The target was a protein containing DUF1638, a domain of unknown function, and the sequence used may cover only one domain of it. Its partner was a minibinder of 91 residues.

Target sequence: MVRRSKSARPQRRTVLPPTGHSLDDQSLTETGLAAPEKKVGRILLIACGALAREILTVKTRNGWDYMDLTCLPAILHIHPEKITQAVREAVEKHREVYNQIYVVYADCGTGGLLEVACKDLGVEMVKGPHCYSFFEGNDVFDARKEDETTAFYLTDFLARQFDAFIWKPMGLDRHPELRDMYFGNYTKVVYQAQLDDPDLTARAKNCADKMGLAFERRFTGYGDLETTMAQWALTAPTGGTPKKSD

Starting binder: MKSKEIDGFQYYISSLDKDELREILYFFFNPILEIGGVTVYQLNGFYHALLIFYDKNGDLGVLKLRVPESSNKSELKKLAEKVKEKVKELE

Predicted complex (target, then binder):
Amino acid sequence: MVRRSKSARPQRRTVLPPTGHSLDDQSLTETGLAAPEKKVGRILLIACGALAREILTVKTRNGWDYMDLTCLPAILHIHPEKITQAVREAVEKHREVYNQIYVVYADCGTGGLLEVACKDLGVEMVKGPHCYSFFEGNDVFDARKEDETTAFYLTDFLARQFDAFIWKPMGLDRHPELRDMYFGNYTKVVYQAQLDDPDLTARAKNCADKMGLAFERRFTGYGDLETTMAQWALTAPTGGTPKKSD
Amino acid sequence: MKSKEIDGFQYYISSLDKDELREILYFFFNPILEIGGVTVYQLNGFYHALLIFYDKNGDLGVLKLRVPESSNKSELKKLAEKVKEKVKELE
Repeated sequence: MVRRSKSARPQRRTVLPPTGHSLDDQSLTETGLAAPEKKVGRILLIACGALAREILTVKTRNGWDYMDLTCLPAILHIHPEKITQAVREAVEKHREVYNQIYVVYADCGTGGLLEVACKDLGVEMVKGPHCYSFFEGNDVFDARKEDETTAFYLTDFLARQFDAFIWKPMGLDRHPELRDMYFGNYTKVVYQAQLDDPDLTARAKNCADKMGLAFERRFTGYGDLETTMAQWALTAPTGGTPKKSD
Repeated sequence: MKSKEIDGFQYYISSLDKDELREILYFFFNPILEIGGVTVYQLNGFYHALLIFYDKNGDLGVLKLRVPESSNKSELKKLAEKVKEKVKELE
């Protein structure tokens, strides 16, 4: 860890994102992230727990302190039929408090049902099929997908939660002989790195080794997640000027 | 035995018995659709349709087919039918 120093970047603000204590990866997977007990900003983002760290980083570095965040359990991603109703319930729960609500979900395997629900609710969502697409940029991903029909995608979150999200739910901790049944249709892992972090890269490489797949790393940063949040910051109604961050 | 490809399908011979394999697959997946014994589930941007069967050698096989996530519900039903028809050749 010698090549990365936390003291190399001067800190211009004393306000930090919610502590790593409140952003436990297991909790983000199983329970999500609660909205603030008292509204802080005028905008609420309703997101998947798998995006919490990325959203808070993007929000903080752009000075969008008026955006509050709540997350649904990341585990809903492996039960996509439950996503649409969960998002509808979250929007309905919070619309009495927030004038502007945005849904930080792409389609995520709902077959278009989430988009219909968001239109009915009068809220915007992220475009595209899933986070693997918008982290690279939806147009870039769409142009490449026919050339990568055998790729298995990881993100920073999935690399950290591989056992809880993939390995254990698929029974591979108890029945490793099933590995080729699950992954025999794949040829490589494509690790979409949000952070330039050698330890996360090593962790993602280990996931590929466990799956028996080749490994490719792509540094994506935040892709269309950041551009979409920036668009929402610009189009928010009256009083929407972001606070300046030093 | 390792998996192999047959006419675009993945074919895997299980060393687990049928009840163990079914328990693992159904307990850890919530299938989007079940038609005629074919289970359809989603993993990492793909839909997968699989069917567990005994092959001509009496081995417990799994036949699986996958398509991109863009498939609609009627296409998922056609995916399941393709798997069923292919299994008839292998039983």

The site combined nonpolar target side chains, including Phe152, Met170, Leu178, Met181 and Tyr182, with polar groups around Tyr132, Thr149, Asn185 and Tyr186. The binder met it with its first helix, several strands and their loops. All structures, and all verdicts on whether binding rose, fell or held, came from computation rather than experiment.

## Mutant 1: I24L/V62N

I24L/V62N was predicted to bind worse than the starting design, which was kept. In the binder's first helix, Leu24 lay against target His175 and Leu178, as isoleucine had. On the sixth strand, Asn62 still touched target Met181, but binder Gln10 and Lys64 lost hydrogen bonds to the target backbone. An amide may have suited methionine less well than valine did, although neither mutation was tested alone.

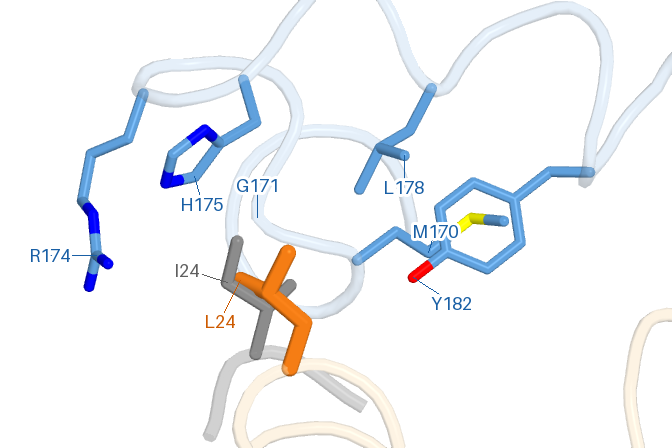
I24L near target His175 and Leu178, with the old side chain gray, the new one orange and target residues blue. Only one of the repeated predictions is pictured each time, with dashes for its possible hydrogen bonds; the discussion ignores those that don't recur across predictions.

## Mutant 2: L43E

L43E was predicted to impair binding severely and was discarded. Leu43, on the binder's fourth strand, had rested against target Phe152 and Met170; with glutamate, no reliable complex could be modelled. The likely cause was the cost of stripping water from a carboxylate between nonpolar side chains.

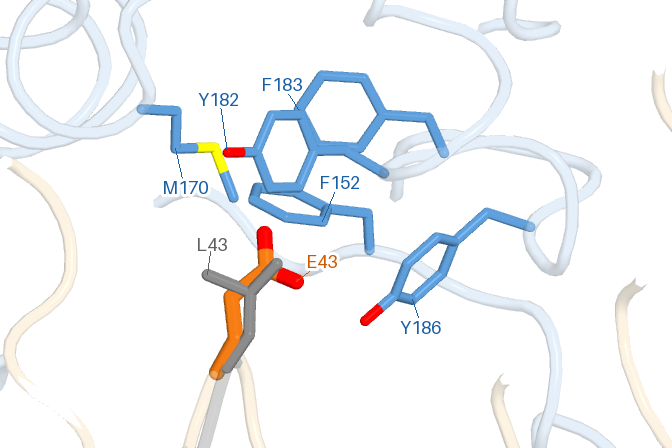
L43E with target Phe152, Met170 and Phe183.

## Mutant 3: Q10Y

Q10Y was predicted to be harmless, but offered no gain and was not adopted. Gln10, on the binder's second strand, had hydrogen-bonded to the backbone of target Asp180 and Met181. Tyrosine kept the Asp180 bond and the contact with target Asn185, and also reached Gly184. Broader packing perhaps offset the lost bond.

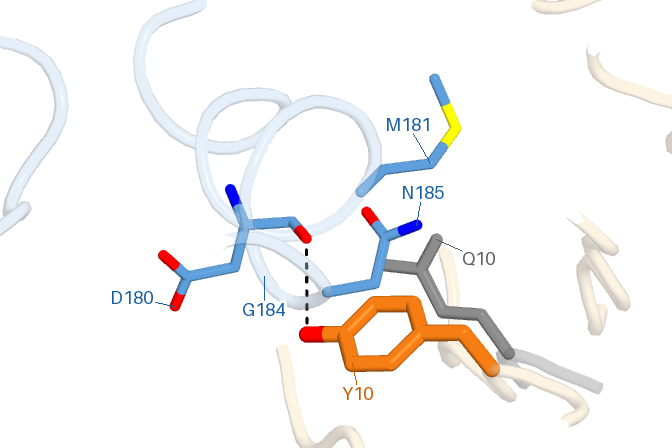
Q10Y beside target Asp180, Met181, Gly184 and Asn185.

## Mutant 4: Q10T/L21Y/H48M

Q10T/L21Y/H48M ranked far worse and was dropped. It yielded no trustworthy binding geometry. Threonine may have been too short for the backbone bonds of binder Gln10. Alternatively, changing helical Leu21 or fifth-strand His48, which had only grazed the target, may have disturbed the binder's own packing. The effects could not be separated.

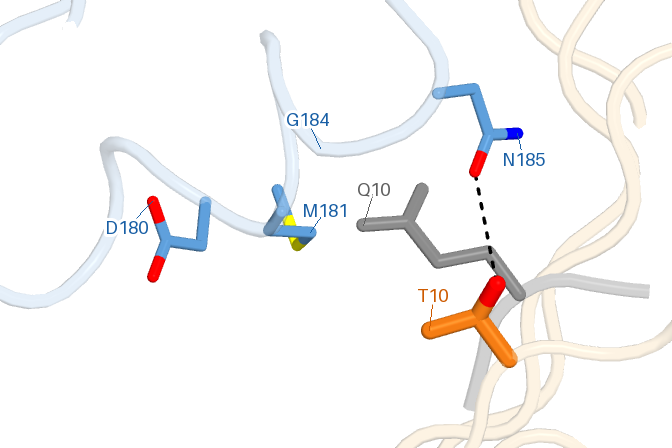
Q10T with target Asp180, Met181, Gly184 and Asn185.

## Mutant 5: L16A

L16A was predicted to weaken binding greatly, so the starting design remained. Leu16, in a binder loop, had lain against target His175 and Leu178, and the alanine mutant could not be placed with confidence. A methyl group probably left too little nonpolar bulk to cover this patch or support the loop.

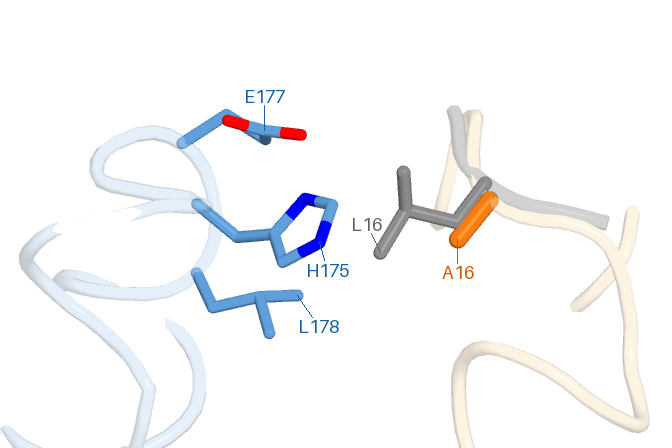
L16A, laid onto the earlier design's pose, near target His175, Glu177 and Leu178.

## Mutant 6: E20D/F46H

E20D/F46H was predicted to improve binding and became the best design so far. Position 20, in the binder's first helix, had no lasting target contact before or after. On the fifth strand, Phe46 had leaned on target Thr149, whereas histidine hydrogen-bonded to target Tyr186. Binder Gln42 also gained contact with target Pro80. A polar ring plausibly suited these hydroxyl-bearing neighbors, but the gain belonged to the pair of mutations.

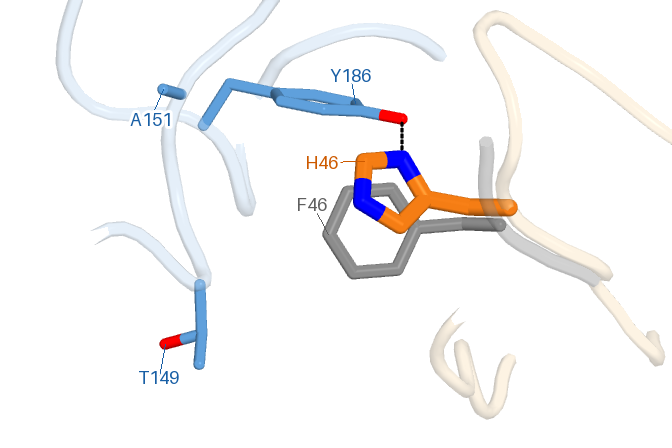
F46H among target Thr149, Ala151 and Tyr186.

## Mutant 7: R66Q

R66Q left predicted binding about the same and was not retained. Arg66, on the binder's sixth strand, had hydrogen-bonded to the backbone of target Thr149 and Asn185. Glutamine lost these bonds but kept the packing against Asn185 and Tyr186. Binder His46 and Lys64 formed bonds to Thr149 and Asn185, respectively, suggesting that neighbors could stand in for arginine.

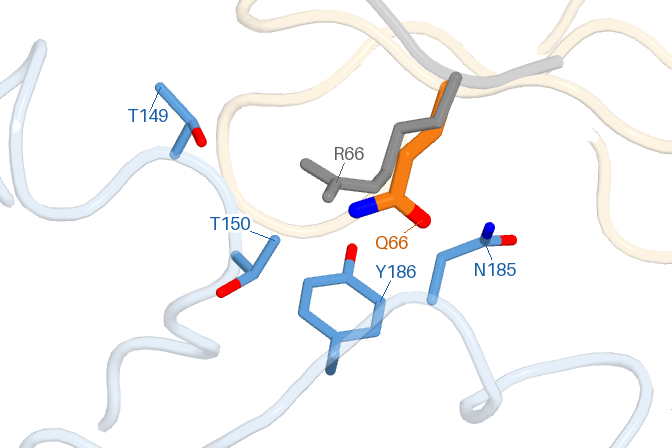
R66Q with target Thr149, Thr150, Asn185 and Tyr186.

## Mutant 8: L25I

L25I ranked level with the best design so far, which stayed in place. In the binder's first helix, leucine had touched target Tyr182, while isoleucine touched Met181. One nonpolar contact apparently served as well as the other.

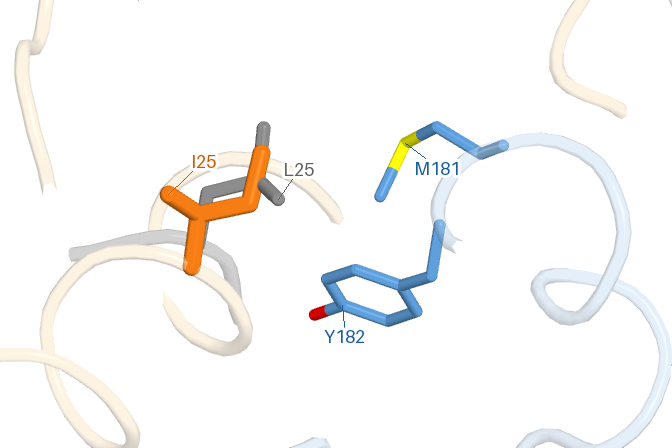
L25I beside target Met181 and Tyr182.

## Mutant 9: N44L

N44L was predicted to be very harmful and was rejected. From a binder loop, Asn44 had hydrogen-bonded to target Tyr132 and the backbone of Tyr153, while nestling against both residues and Phe152. Leucine, similar in size but unable to form side-chain hydrogen bonds, met target Phe165 and Ile166 instead. Binder Leu43 also lost Phe152. The amide therefore seemed to position the loop and its neighbor.

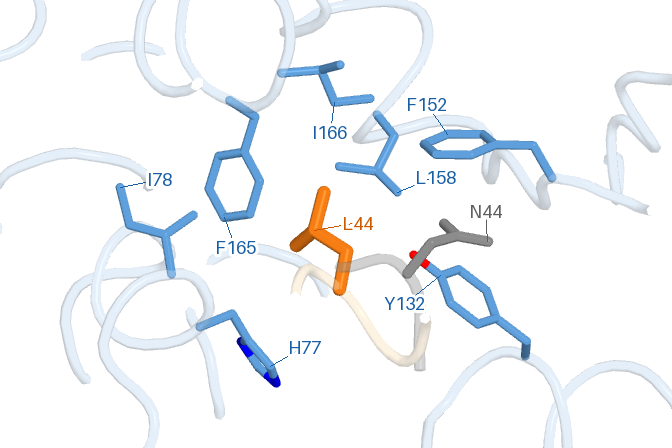
N44L with target Tyr132, Phe152, Phe165 and Ile166.

## Mutant 10: F29I/E69D

F29I/E69D was predicted to preserve binding and was not carried forward. In the binder's first helix, Ile29 kept phenylalanine's contact with target Tyr182 but lost Met170. In a binder loop, Glu69 had only brushed target Pro129 and His130, and the shorter aspartate had no stable partner. Neither lost contact appeared essential.

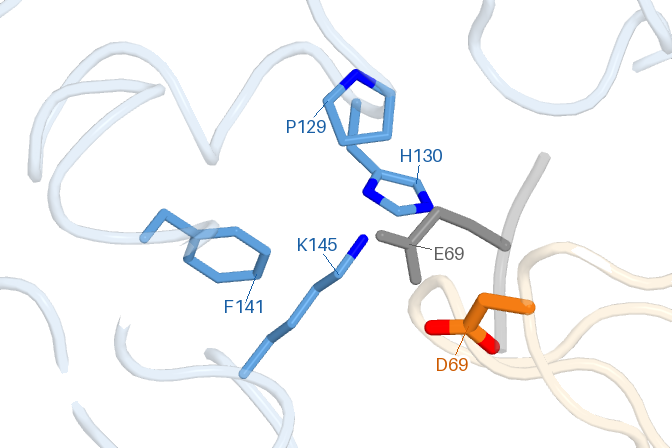
E69D near target Pro129, His130, Phe141 and Lys145.

## Mutant 11: F29L

F29L was predicted to strengthen binding and became the best design so far. Like isoleucine, binder Leu29 retained target Tyr182 and gave up Met170; binder Ile24 also lost target Leu178. These losses did not explain the gain. Leucine generally suits helices better than isoleucine, which might account for their difference, though the isoleucine mutant also carried E69D.

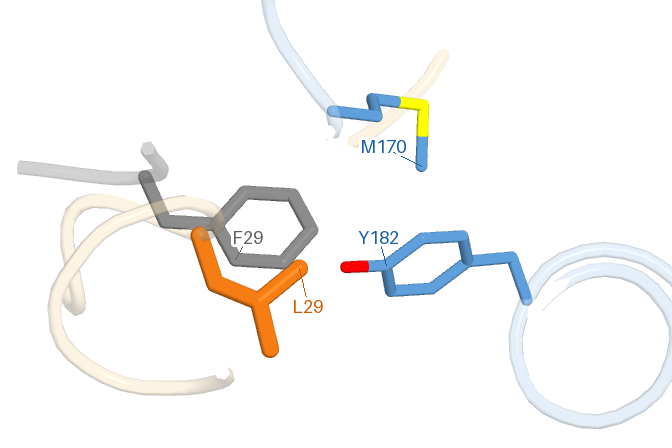
F29L beside target Met170 and Tyr182.

## Mutant 12: F28M

With F28M, the binder was predicted to bind worse, and phenylalanine stayed. Phe28, in the binder's first helix, had covered target Met170, Gly171 and His175. Methionine reached Pro169 and Met170 only, and binder Leu25 lost target Met181. A flexible chain probably covered the surface around glycine less well than a flat ring, despite new binder contacts with target Leu178.

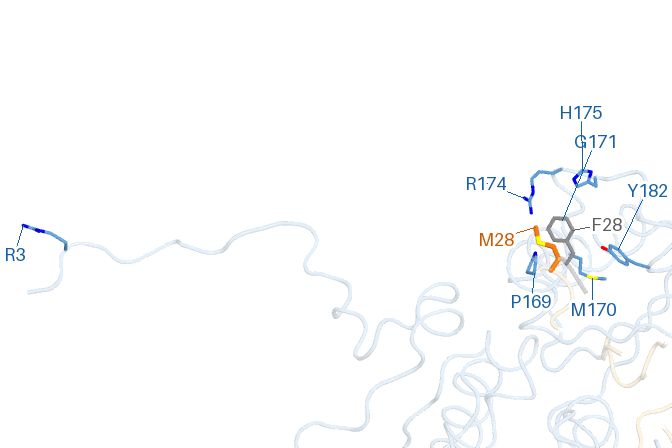
F28M with target Pro169, Met170, Gly171 and His175.

## Mutant 13: F28E/R66H

F28E/R66H ranked about the same as the best design so far and was set aside. Binder Glu28 replaced the ring's packing with a salt bridge to target Arg174, a possible compensation unavailable to methionine. Binder His66 kept target Asn185 but lost Thr149 and Tyr186. Binder Asn44 also lost target Tyr132, and His46 its bond to Tyr186, so neither bond seemed indispensable here.

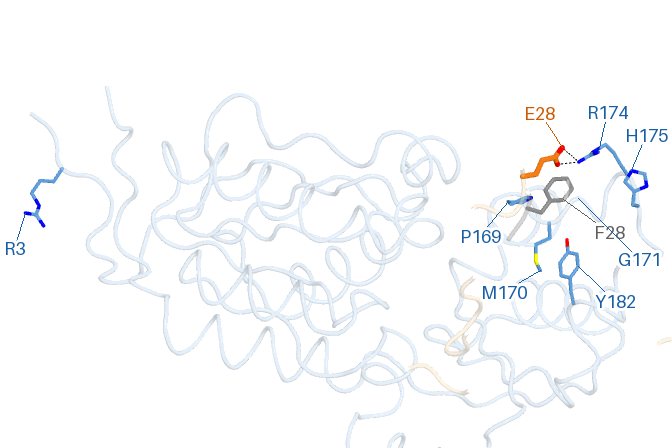
F28E with target Met170, Gly171, Arg174 and His175.

## Mutant 14: S3Q/E23F/L25W

S3Q/E23F/L25W was predicted to impair binding and was not kept. Position 3, on the binder's first strand, remained at the fringe near target Gly184, and helical position 23 still lacked a lasting partner. Binder Trp25 touched target Met181 and Tyr182, as leucine had, so its bulk reached nothing new. Crowding or an exposed phenylalanine might have been costly, but the contacts identified no single cause.

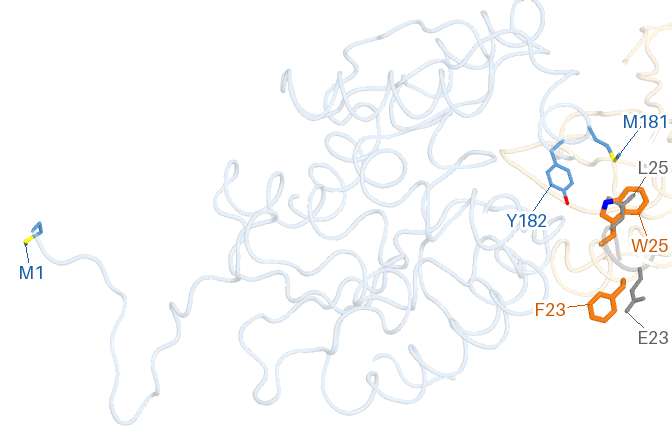
L25W and E23F with target Met1, Met181 and Tyr182.

## Mutant 15: E23K

E23K was predicted to be neutral and was not adopted. Neither residue at this position in the binder's helix held a steady target contact, although binder Phe28 gained one with target Arg174. The charge reversal probably mattered little because the side chain faced solvent.

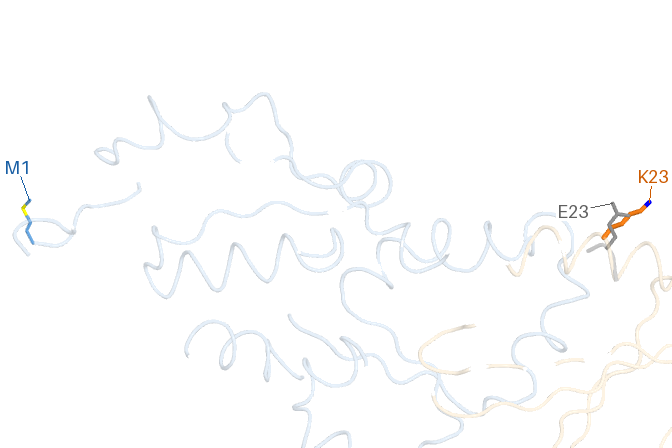
E23K with target Met1.

## Mutant 16: L16I/L50F/R66F

L16I/L50F/R66F was predicted to bind better and became the best design so far. In the binder loop, Ile16 settled against target Glu177, which leucine had only skimmed in the preceding best design; unlike alanine, it preserved bulk. Position 50, on the fifth strand, stayed clear of the target. Binder Phe66 lost arginine's bond to the target Thr149 backbone but lay across Thr150, Asn185 and Tyr186, while binder His46 bonded to that backbone and Lys64 to Asn185. Broader packing with the polar groups still satisfied was a plausible explanation, though no mutation was isolated.

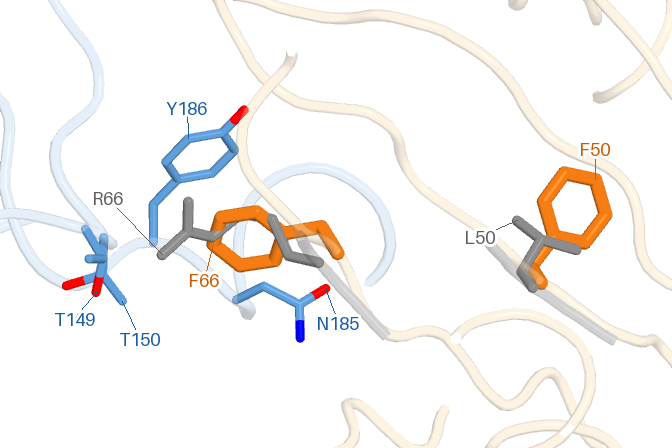
R66F and L50F with target Thr149, Thr150, Asn185 and Tyr186.

## Mutant 17: L43I/E69R

L43I/E69R ranked worse and was discarded. Binder Leu43 had contacted target Phe152, Met170 and Phe183, with a backbone hydrogen bond to Tyr186. Isoleucine kept only Met170 and added Ile166. Meanwhile, binder Arg69 came against the like-charged target Lys145. Altered branching, repulsion or both could have been responsible.

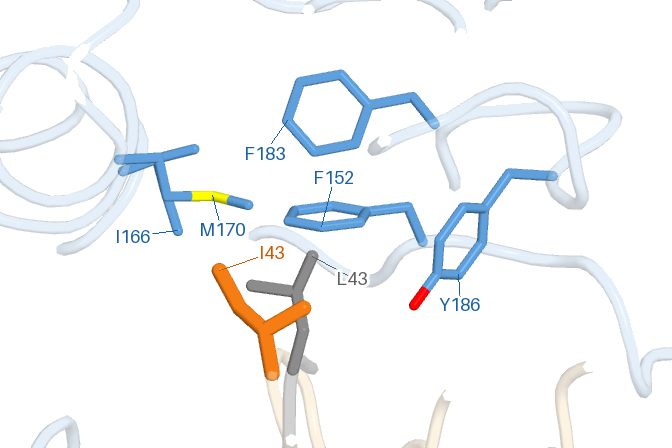
L43I among target Phe152, Ile166, Met170, Phe183 and Tyr186.

## Mutant 18: F9Q

F9Q was predicted to be helpful and was kept. Neither side chain at this second-strand binder position made a persistent target contact. Elsewhere, binder Leu25 gained target Leu178, and Lys64 gained Met181 and a backbone bond to Asn185, while binder Gln10 and Leu43 lost some packing. The benefit was presumably indirect, perhaps a shift in how the sheet sat.

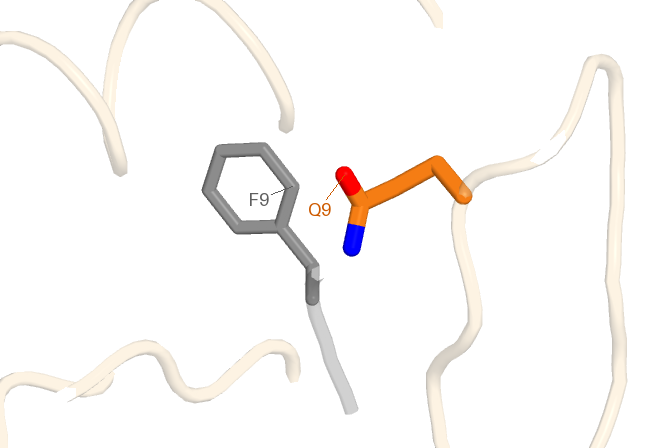
F9Q, with the old binder laid onto the new pose and no target residue close enough to be drawn.

## The final design

The best design overall carried F9Q/L16I/E20D/F29L/F46H/L50F/R66F. It was predicted to bind far better than the starting design, with a confidently modelled interface.

Final binder: MKSKEIDGQQYYISSIDKDDLREILYFFLNPILEIGGVTVYQLNGHYHAFLIFYDKNGDLGVLKLFVPESSNKSELKKLAEKVKEKVKELE

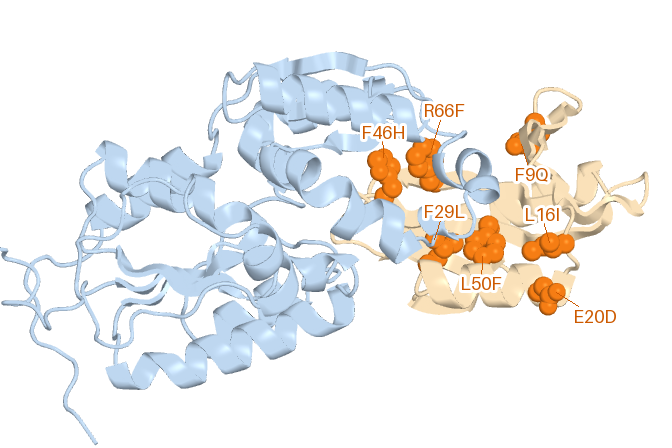
The whole final complex, with the target pale blue, the binder pale orange and the side chains that differ from the start as orange spheres.

## What the predictions favored

The clearest preferences were for binder Leu43 against target Phe152 and Met170, the Asn44 amide beside target Tyr132 and Tyr153, and a sizeable nonpolar residue at binder position 16. Glutamate at 43, leucine at 44 and alanine at 16 each carried a large predicted penalty.

Along the binder's helix, the predictions favored medium aliphatic residues at 25 and 29, facing target Met181 and Tyr182, with leucine best at 29. Phenylalanine at 28 outranked methionine, while glutamate paired with target Arg174 was tolerated alongside R66H.

Around target Thr149, Asn185 and Tyr186, the preferred arrangement had hydrogen-bonding binder residues, His46 and Lys64, and an aromatic ring at 66, although the mutations at 46 and 66 each arrived with others. Away from the interface, glutamine was favored over phenylalanine at binder position 9. Asn62, Trp25, Ile43 and Arg69 in the binder warranted caution, but each was seen only within a combination predicted to weaken binding.